User: What are the two sequences?

Expert: The target is the bacterial plasmid stabilization protein ParE: MTAYGLSLAAEDDLRGIWRYTYDTWGAEQADKYFDQIEACCDAVGAGRARYKSFSALPDGVQIHRCERHYIVWLVGERPIIIAILHERMDFVQRLKDRF

The starting design is a 65-residue minibinder: QFSEDDFRSIYEAFLEIIRRLAEYPENRPLAIRLLESALDKMKNSPNFDEPIYRDYEALLESVRQ

Predicted complex (target, then binder):
């Protein structure tokens, strides 16, 4: 059991990330990038992830950029990751412009 | 230092995140919880935006069906 949970949507996000990276740069790069994403997820589970909260979001929703993706999770004794979104997705781009 | 457009963009992005989450029936209870929390927070926010609030309401009704 990992220190964090994944919604089914987030599991699908992870699956898509590996597949895209594999198709684009091959298995070695896909494994390497996936390890980086997994390390960020582990940090979320351990309570060590840096994050940004927005007053617009429900209490307990936190977001952090990991490599080329944003990880979105719900705080708790065991955090639940609900999305892992590529930075170039249209609606995700709007989050980058907050700063 | 956020403008009203900045808050609207955050609300719209998060709505899409919830919509994607709700595509999985197993996540429906979680999606409902998030929508209810977001609606409550918007109602008490100085940046209240009725069109966005209505969009969240519509999704919540859809997910509950």
């Amino acid at each position: 059991m990992t220190a964090y949970g994944l919604s089914l949507a987030a599991e699908d996000d992870l699956r898509g990330i590996w597949r895209y990276t594999y198709d684009t740069w091959g298995a070695e790069q896909a494994d390497k990038y996936f390890d980086q994403i997994e390390a960020c997820c582990d940090a979320v589970g351990a309570g060590r992830a840096r994050y940004k909260s927005f007053s617009a979001l429900p209490d307990g929703v936190q977001i952090h950029r990991c490599e080329r993706h944003y990880i979105v999770w719900l705080v708790g004794e065991r955090p639940i990751i609900i999305a892992i979104l590529h930075e170039r997705m249209d609606f995700v781009q709007r989050l980058k412009d907050r700063f | 230092q956020f403008s009203e457009d900045d808050f609207r963009s955050i609300y719209e992005a998060f709505l899409e995140i919830i919509r994607r989450l709700a595509e999985y029936p197993e996540n429906r209870p979680l999606a409902i919880r998030l929508l209810e929390s977001a609606l409550d927070k918007m109602k008490n926010s100085p940046n209240f935006d009725e069109p966005i609030y209505r969009d969240y309401e519509a999704l919540l009704e859809s997910v509950r069906q």

User: Where does the binder sit?

Expert: Its first two helices lie across a largely nonpolar target surface, running from Leu8, Ala9 and Asp12, past Leu74 and Leu85, to the Phe54–Asp59 loop and the helix bearing Phe91 and Leu95. All structures and outcomes here are computed, not measured.

User: Binder Ile10, in helix 1, packs against target Phe54, Ala56, Leu57 and Leu95. How does Ile10Val rank against the starting design?

Expert: About level in predicted binding, so the start remains the running best. Valine reaches the same residues, which suggests the extra carbon is dispensable.

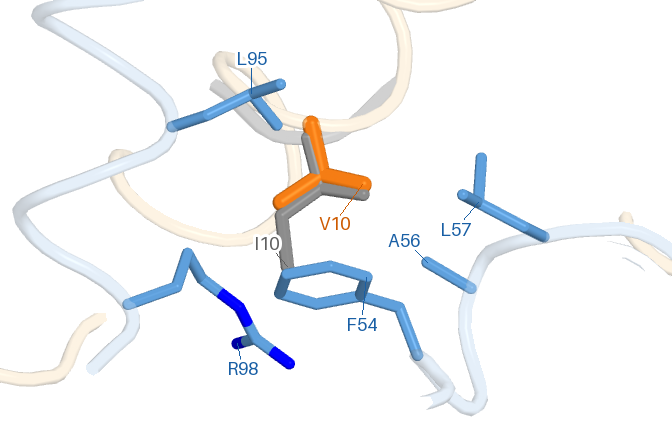
Ile10Val beside target Phe54, Ala56, Leu57 and Leu95, with the old side chain gray, the new one orange and target residues blue. Throughout, dashed lines are the polar contacts of just the one model drawn; only those that persist from model to model count as bonds in the text.

User: Binder Asn27, in helix 2, only grazes target Ser7, Leu8 and Ala9. True or false: with Asn27Asp, predicted binding falls below the running best.

Expert: False; it is predicted to bind far better and becomes the running best. Asp27 rests against target Ser7 and Leu8 and hydrogen-bonds to the backbone of Leu8 and Ala9. These residues begin a helix, where exposed backbone NH groups probably welcome a negative charge.

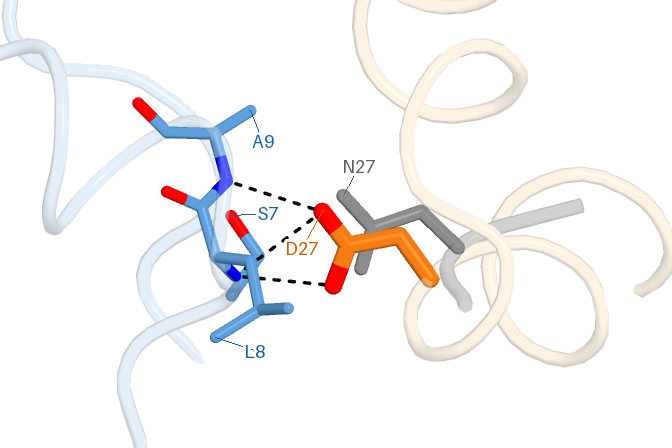
Asn27Asp with target Ser7, Leu8 and Ala9.

User: Binder Phe14 contacts target Leu57, Pro58, Val61, Ile82 and Phe91, while binder Glu26 touches target Leu8 and binder Leu30 touches target Ile82. Is Phe14Glu/Glu26Asp/Leu30Phe worth synthesizing for tighter binding?

Expert: No, it is predicted to bind far worse and is dropped. No reliable binding arrangement emerges. Burying a charge in Phe14's nonpolar pocket is a plausible cause, though the three mutations cannot be separated.

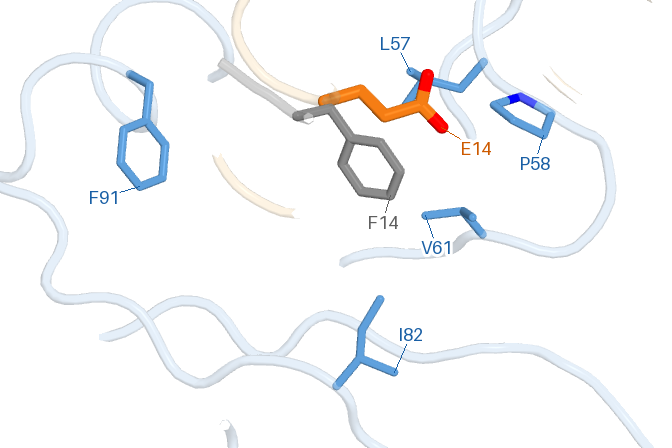
Phe14Glu with target Leu57, Pro58, Val61, Ile82 and Phe91.

User: Binder Arg20, in helix 1, forms salt bridges with target Asp12 and Asp13 and a hydrogen bond to the Ala9 backbone. Is Arg20His expected to increase affinity?

Expert: No real change is expected, so Arg20 stays. Histidine sits against target Ala9 and hydrogen-bonds to Asp12. The salt bridges apparently add little, perhaps because water competes for these charges.

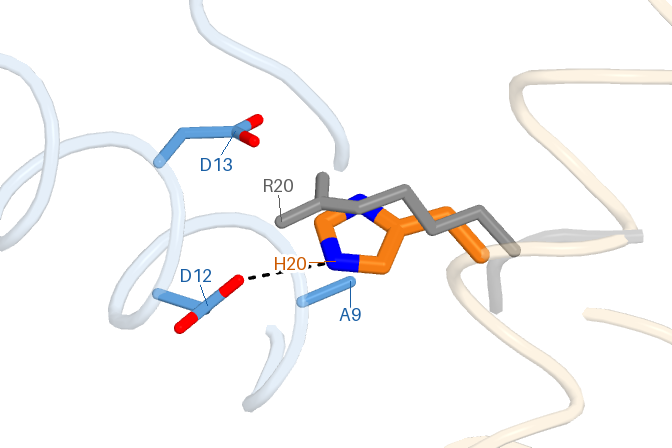
Arg20His with target Ala9, Asp12 and Asp13.

User: Could Leu30Ile, at the helix 2 position touching target Ile82, boost binding?

Expert: No, predicted binding stays level, and Leu30 is kept. Isoleucine touches target Ser7 instead, seemingly trading one modest contact for another.

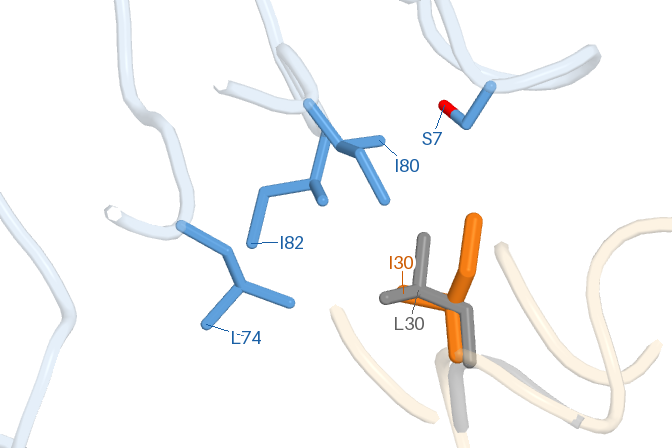
Leu30Ile near target Ser7, Leu74 and Ile82.

User: Binder Leu21, in helix 1, also leans on target Ile82. Where does Leu21Glu rank?

Expert: Level with the running best in the predictions, so it is not adopted. Glutamate hydrogen-bonds to target Ser7, while binder Leu34 picks up Ile82, which may offset the lost packing.

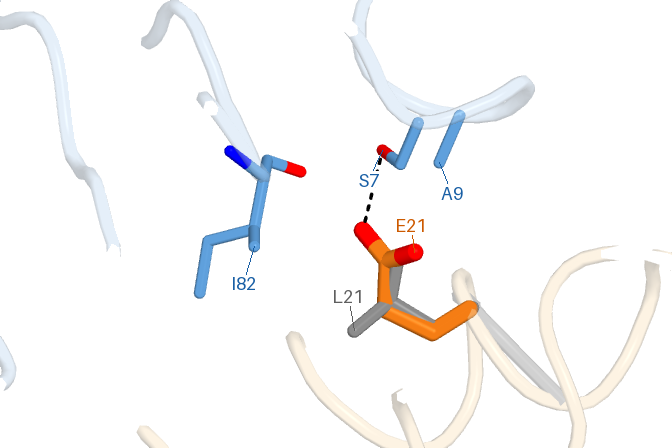
Leu21Glu with target Ser7, Ala9 and Ile82.

User: Binder Ser37, in helix 2, brushes target Pro58 and Asp59. True or false: Ser37Gly weakens predicted binding.

Expert: False; it is predicted to bind about as well, and the running best stands. Glycine still skims target Pro58, so the serine hydroxyl probably contributes little.

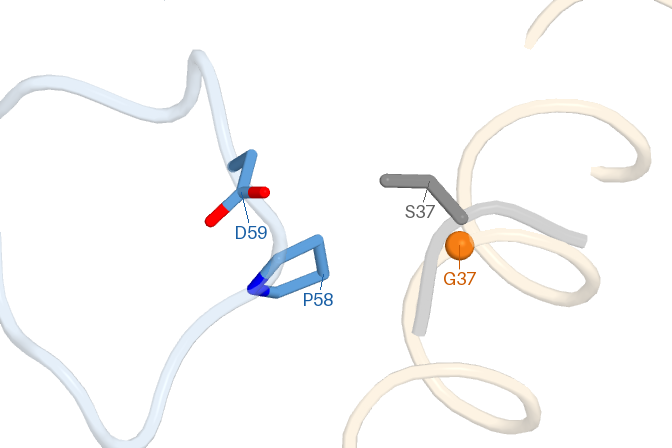
Ser37Gly beside target Pro58 and Asp59.

User: Binder Ala13, in helix 1, lies against target Phe91 and Arg94. Is Ala13Ser worth making?

Expert: Probably not; predicted binding looks unchanged, so Ala13 stays. Serine keeps the contact with target Phe91 and loses Arg94, apparently too small a difference to matter.

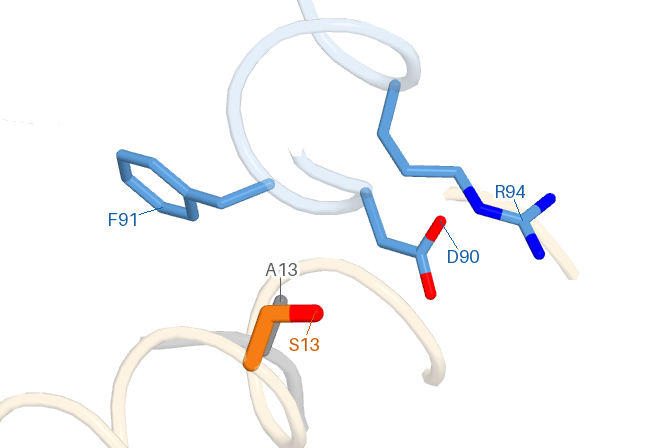
Ala13Ser with target Phe91 and Arg94.

User: Binder Tyr24, between the helices, packs against target Leu8 and Ala9 and hydrogen-bonds to Asp12. Binder Glu26 touches target Leu8, and binder Asp27 holds the neighboring target backbone. Should Tyr24Asn/Glu26Arg/Asp27Gln raise affinity?

Expert: No, a large decrease is expected, and the design is set aside. Asn24 touches only target Leu8, Gln27 only Ser7, and Arg26 makes no lasting contact. Losing the hydrogen bonds from both positions 24 and 27 probably hurts, though no single mutation can be blamed.

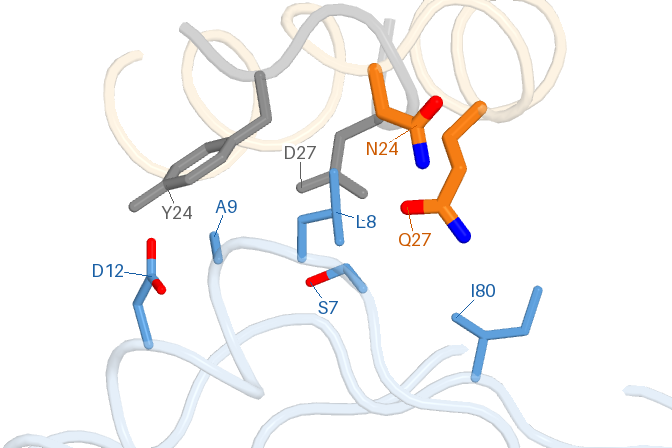
Asp27Gln and Tyr24Asn with target Ser7, Leu8, Ala9 and Asp12.

User: In helix 1, binder Phe7 and Tyr11 touch target Ala56, and binder Glu16 has no steady partner. Could Phe7Leu/Tyr11Leu/Glu16Tyr strengthen binding?

Expert: Yes, it is predicted to bind better and becomes the running best. Both leucines make only glancing contact, while Tyr16 packs against target Leu85, Met89 and Phe91. An aromatic ring covering that nonpolar patch is the likeliest explanation, although it is not tested alone.

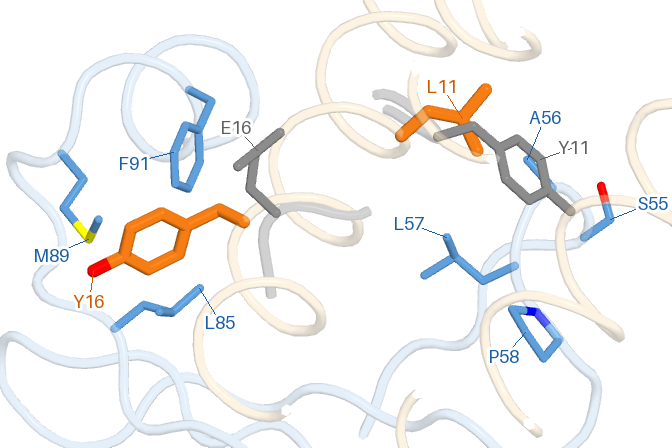
Tyr11Leu and Glu16Tyr with target Ala56, Leu57, Leu85, Met89 and Phe91.

User: Binder Leu7 grazes target Ala56, binder Ala13 touches target Phe91, and binder Tyr24 contacts target Leu8, Ala9 and Asp12. How does Leu7Pro/Ala13Met/Tyr24His rank?

Expert: Above the running best in predicted binding, so it takes over. Pro7 remains peripheral, and His24 preserves the tyrosine's packing and hydrogen bond. Met13 reaches target Leu85 as well as Phe91, and binder Phe2 gains target Tyr70 and Phe91. Fuller nonpolar packing may explain the gain, but the credit belongs to the set.

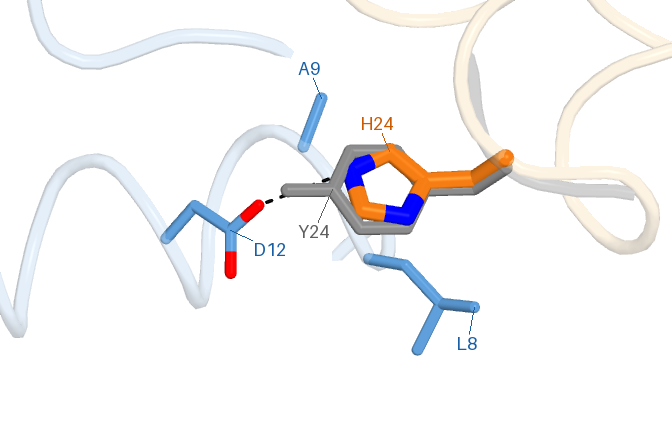
Tyr24His with target Leu8, Ala9 and Asp12.

User: Binder Glu23 has no stable contact, binder Glu26 touches target Leu8, and binder Leu34 touches target Leu74. True or false: Glu23Leu/Glu26Met/Leu34Arg lowers predicted binding.

Expert: True, it is predicted to bind less well and is not kept. Leu23 reaches target Phe99, and the other two keep their partners. Arginine may be uncomfortable against nonpolar target Leu74, and binder Glu4 loses its hydrogen bonds to target Ser55, but the cause is not isolated.

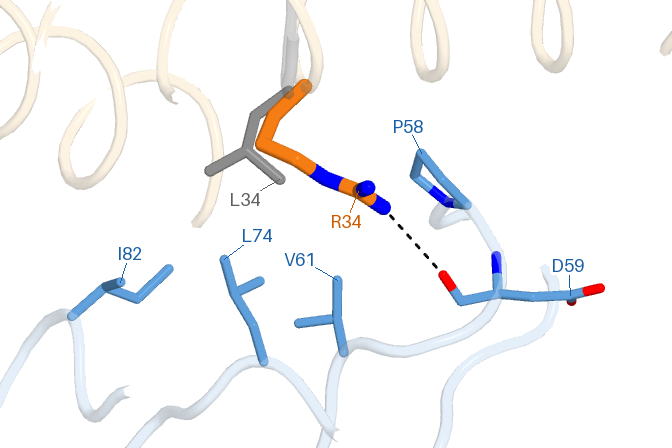
Leu34Arg among target Pro58, Val61, Leu74 and Ile82.

User: Binder Leu11 touches target Ala56, binder Arg19 hydrogen-bonds to the target Leu95 backbone, and binder His24 to target Asp12. Is Leu11Met/Arg19Val/His24Met worth synthesizing?

Expert: No, predicted binding is worse, so the running best holds. Met11 keeps target Ala56, Val19 meets Arg98 and Phe99, and Met24 lies against Leu8, Ala9 and Asp12. Neither Val19 nor Met24 has a side chain that can donate the former hydrogen bond, which may account for the decline.

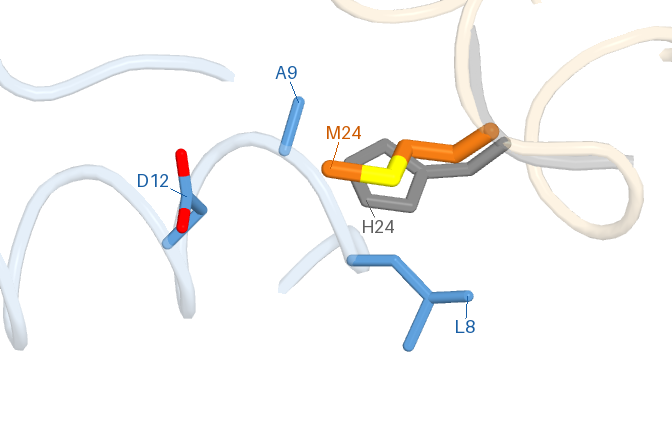
His24Met with target Leu8, Ala9 and Asp12.

User: Binder Leu15 touches target Leu95, binder Ile17 nestles among target Val72, Ile82, Ala83 and Leu85, and binder Asp27 bonds to the backbone of target Leu8 and Ala9. Is Leu15Asp/Ile17Leu/Asp27Gly expected to increase affinity?

Expert: No, a large drop is expected, and it is discarded. The binder shifts, Asp15 and Gly27 lose steady contact, and Leu17 retains only target Ile82. Weakening nonpolar packing and the backbone anchor together is the probable reason.

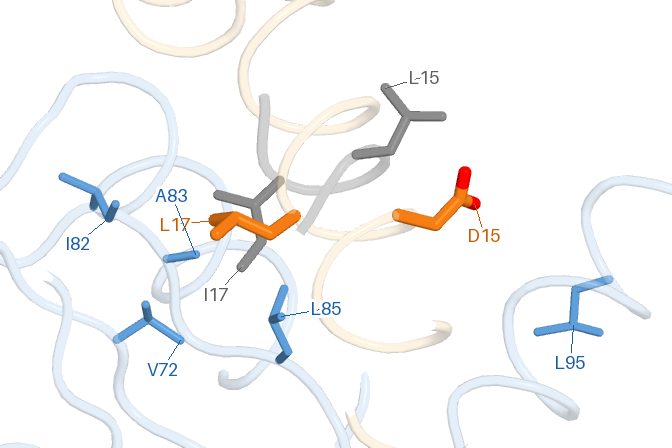
Ile17Leu and Leu15Asp with target Val72, Ile82, Ala83, Leu85 and Leu95.

User: Could Glu23Gln, at the end of helix 1 where the glutamate has no steady partner, boost binding?

Expert: No, binding is predicted to stay level, so Glu23 remains. Glutamine touches target Phe99, but this edge contact seems to add little.

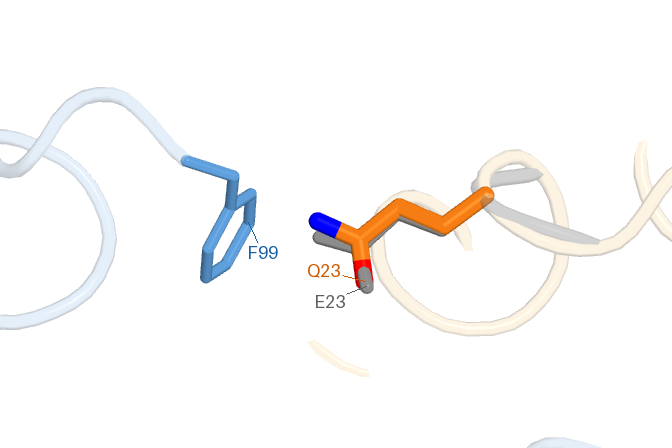
Glu23Gln beside target Phe99.

User: Binder Ile10 packs against target Phe54 and Leu57, binder Met13 against target Leu85 and Phe91, and binder Asp27 bonds to the target backbone. Where does Ile10Asn/Met13Ala/Asp27Leu rank?

Expert: Far below the running best in predicted binding, so it is not carried forward. The binder has no dependable placement. Position 10 turns polar, position 13 shrinks and position 27 loses its carboxylate, and any of these could contribute.

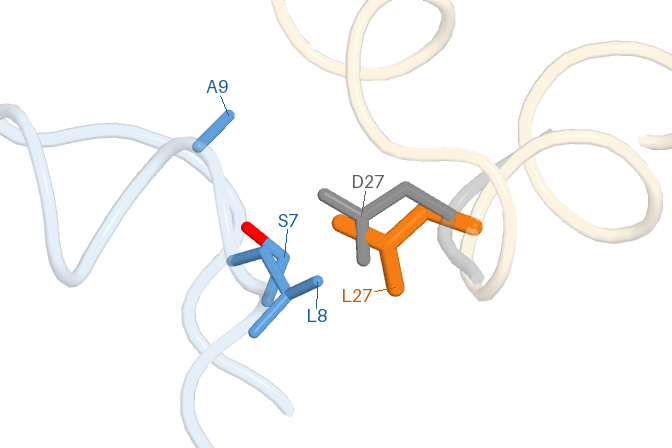
Asp27Leu, overlaid on the earlier design's pose, with target Ser7, Leu8 and Ala9.

User: Binder Arg20 now pairs with target Asp13 and hydrogen-bonds to the Ala9 backbone. True or false: Arg20Gly weakens predicted binding.

Expert: False; it is predicted to bind about as well, and the running best is unchanged. Glycine hardly reaches target Ala9. Together with the histidine result, this suggests that Arg20's polar contacts are dispensable.

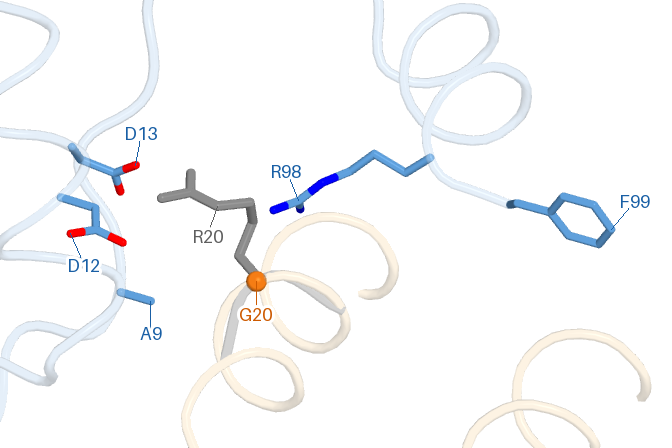
Arg20Gly near target Ala9, Asp12 and Asp13.

User: Which design comes out best overall?

Expert: The one carrying Phe7Pro/Tyr11Leu/Ala13Met/Glu16Tyr/Tyr24His/Asn27Asp, which has a confidently modelled interface and is predicted to bind far better than the start: QFSEDDPRSILEMFLYIIRRLAEHPEDRPLAIRLLESALDKMKNSPNFDEPIYRDYEALLESVRQ

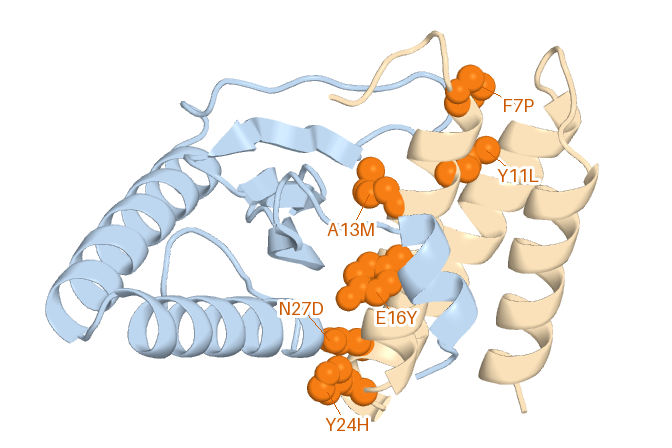
The whole final complex, with the target pale blue, the binder pale orange and side chains that differ from the start as orange spheres.

User: What does this target want from a binder?

Expert: Most clearly, the predictions favor aspartate at binder position 27, accepting hydrogen bonds from the backbone of target Leu8 and Ala9. It is the only gain traced to one mutation, and every design replacing it fares far worse, albeit with other changes alongside. Nearby, they favor a hydrogen-bonding ring at position 24, tyrosine or histidine, facing target Asp12.

Along helix 1, they favor nonpolar packing: isoleucine or valine at 10 against target Phe54 and Leu57, Phe14 against target Leu57, Pro58 and Val61, and Ile17 against target Val72 and Ile82. Binder Met13 and Tyr16 cover target Leu85 and Phe91, though their support comes from combined mutations.

Binder positions 20, 21, 23, 30 and 37 tolerate the single substitutions tried, without predicted gain. With the caution due to grouped mutations, the predictions argue against charged or polar side chains at binder positions 10, 14, 15 and 34, and against giving up the hydrogen bonds from 19, 24 and 27.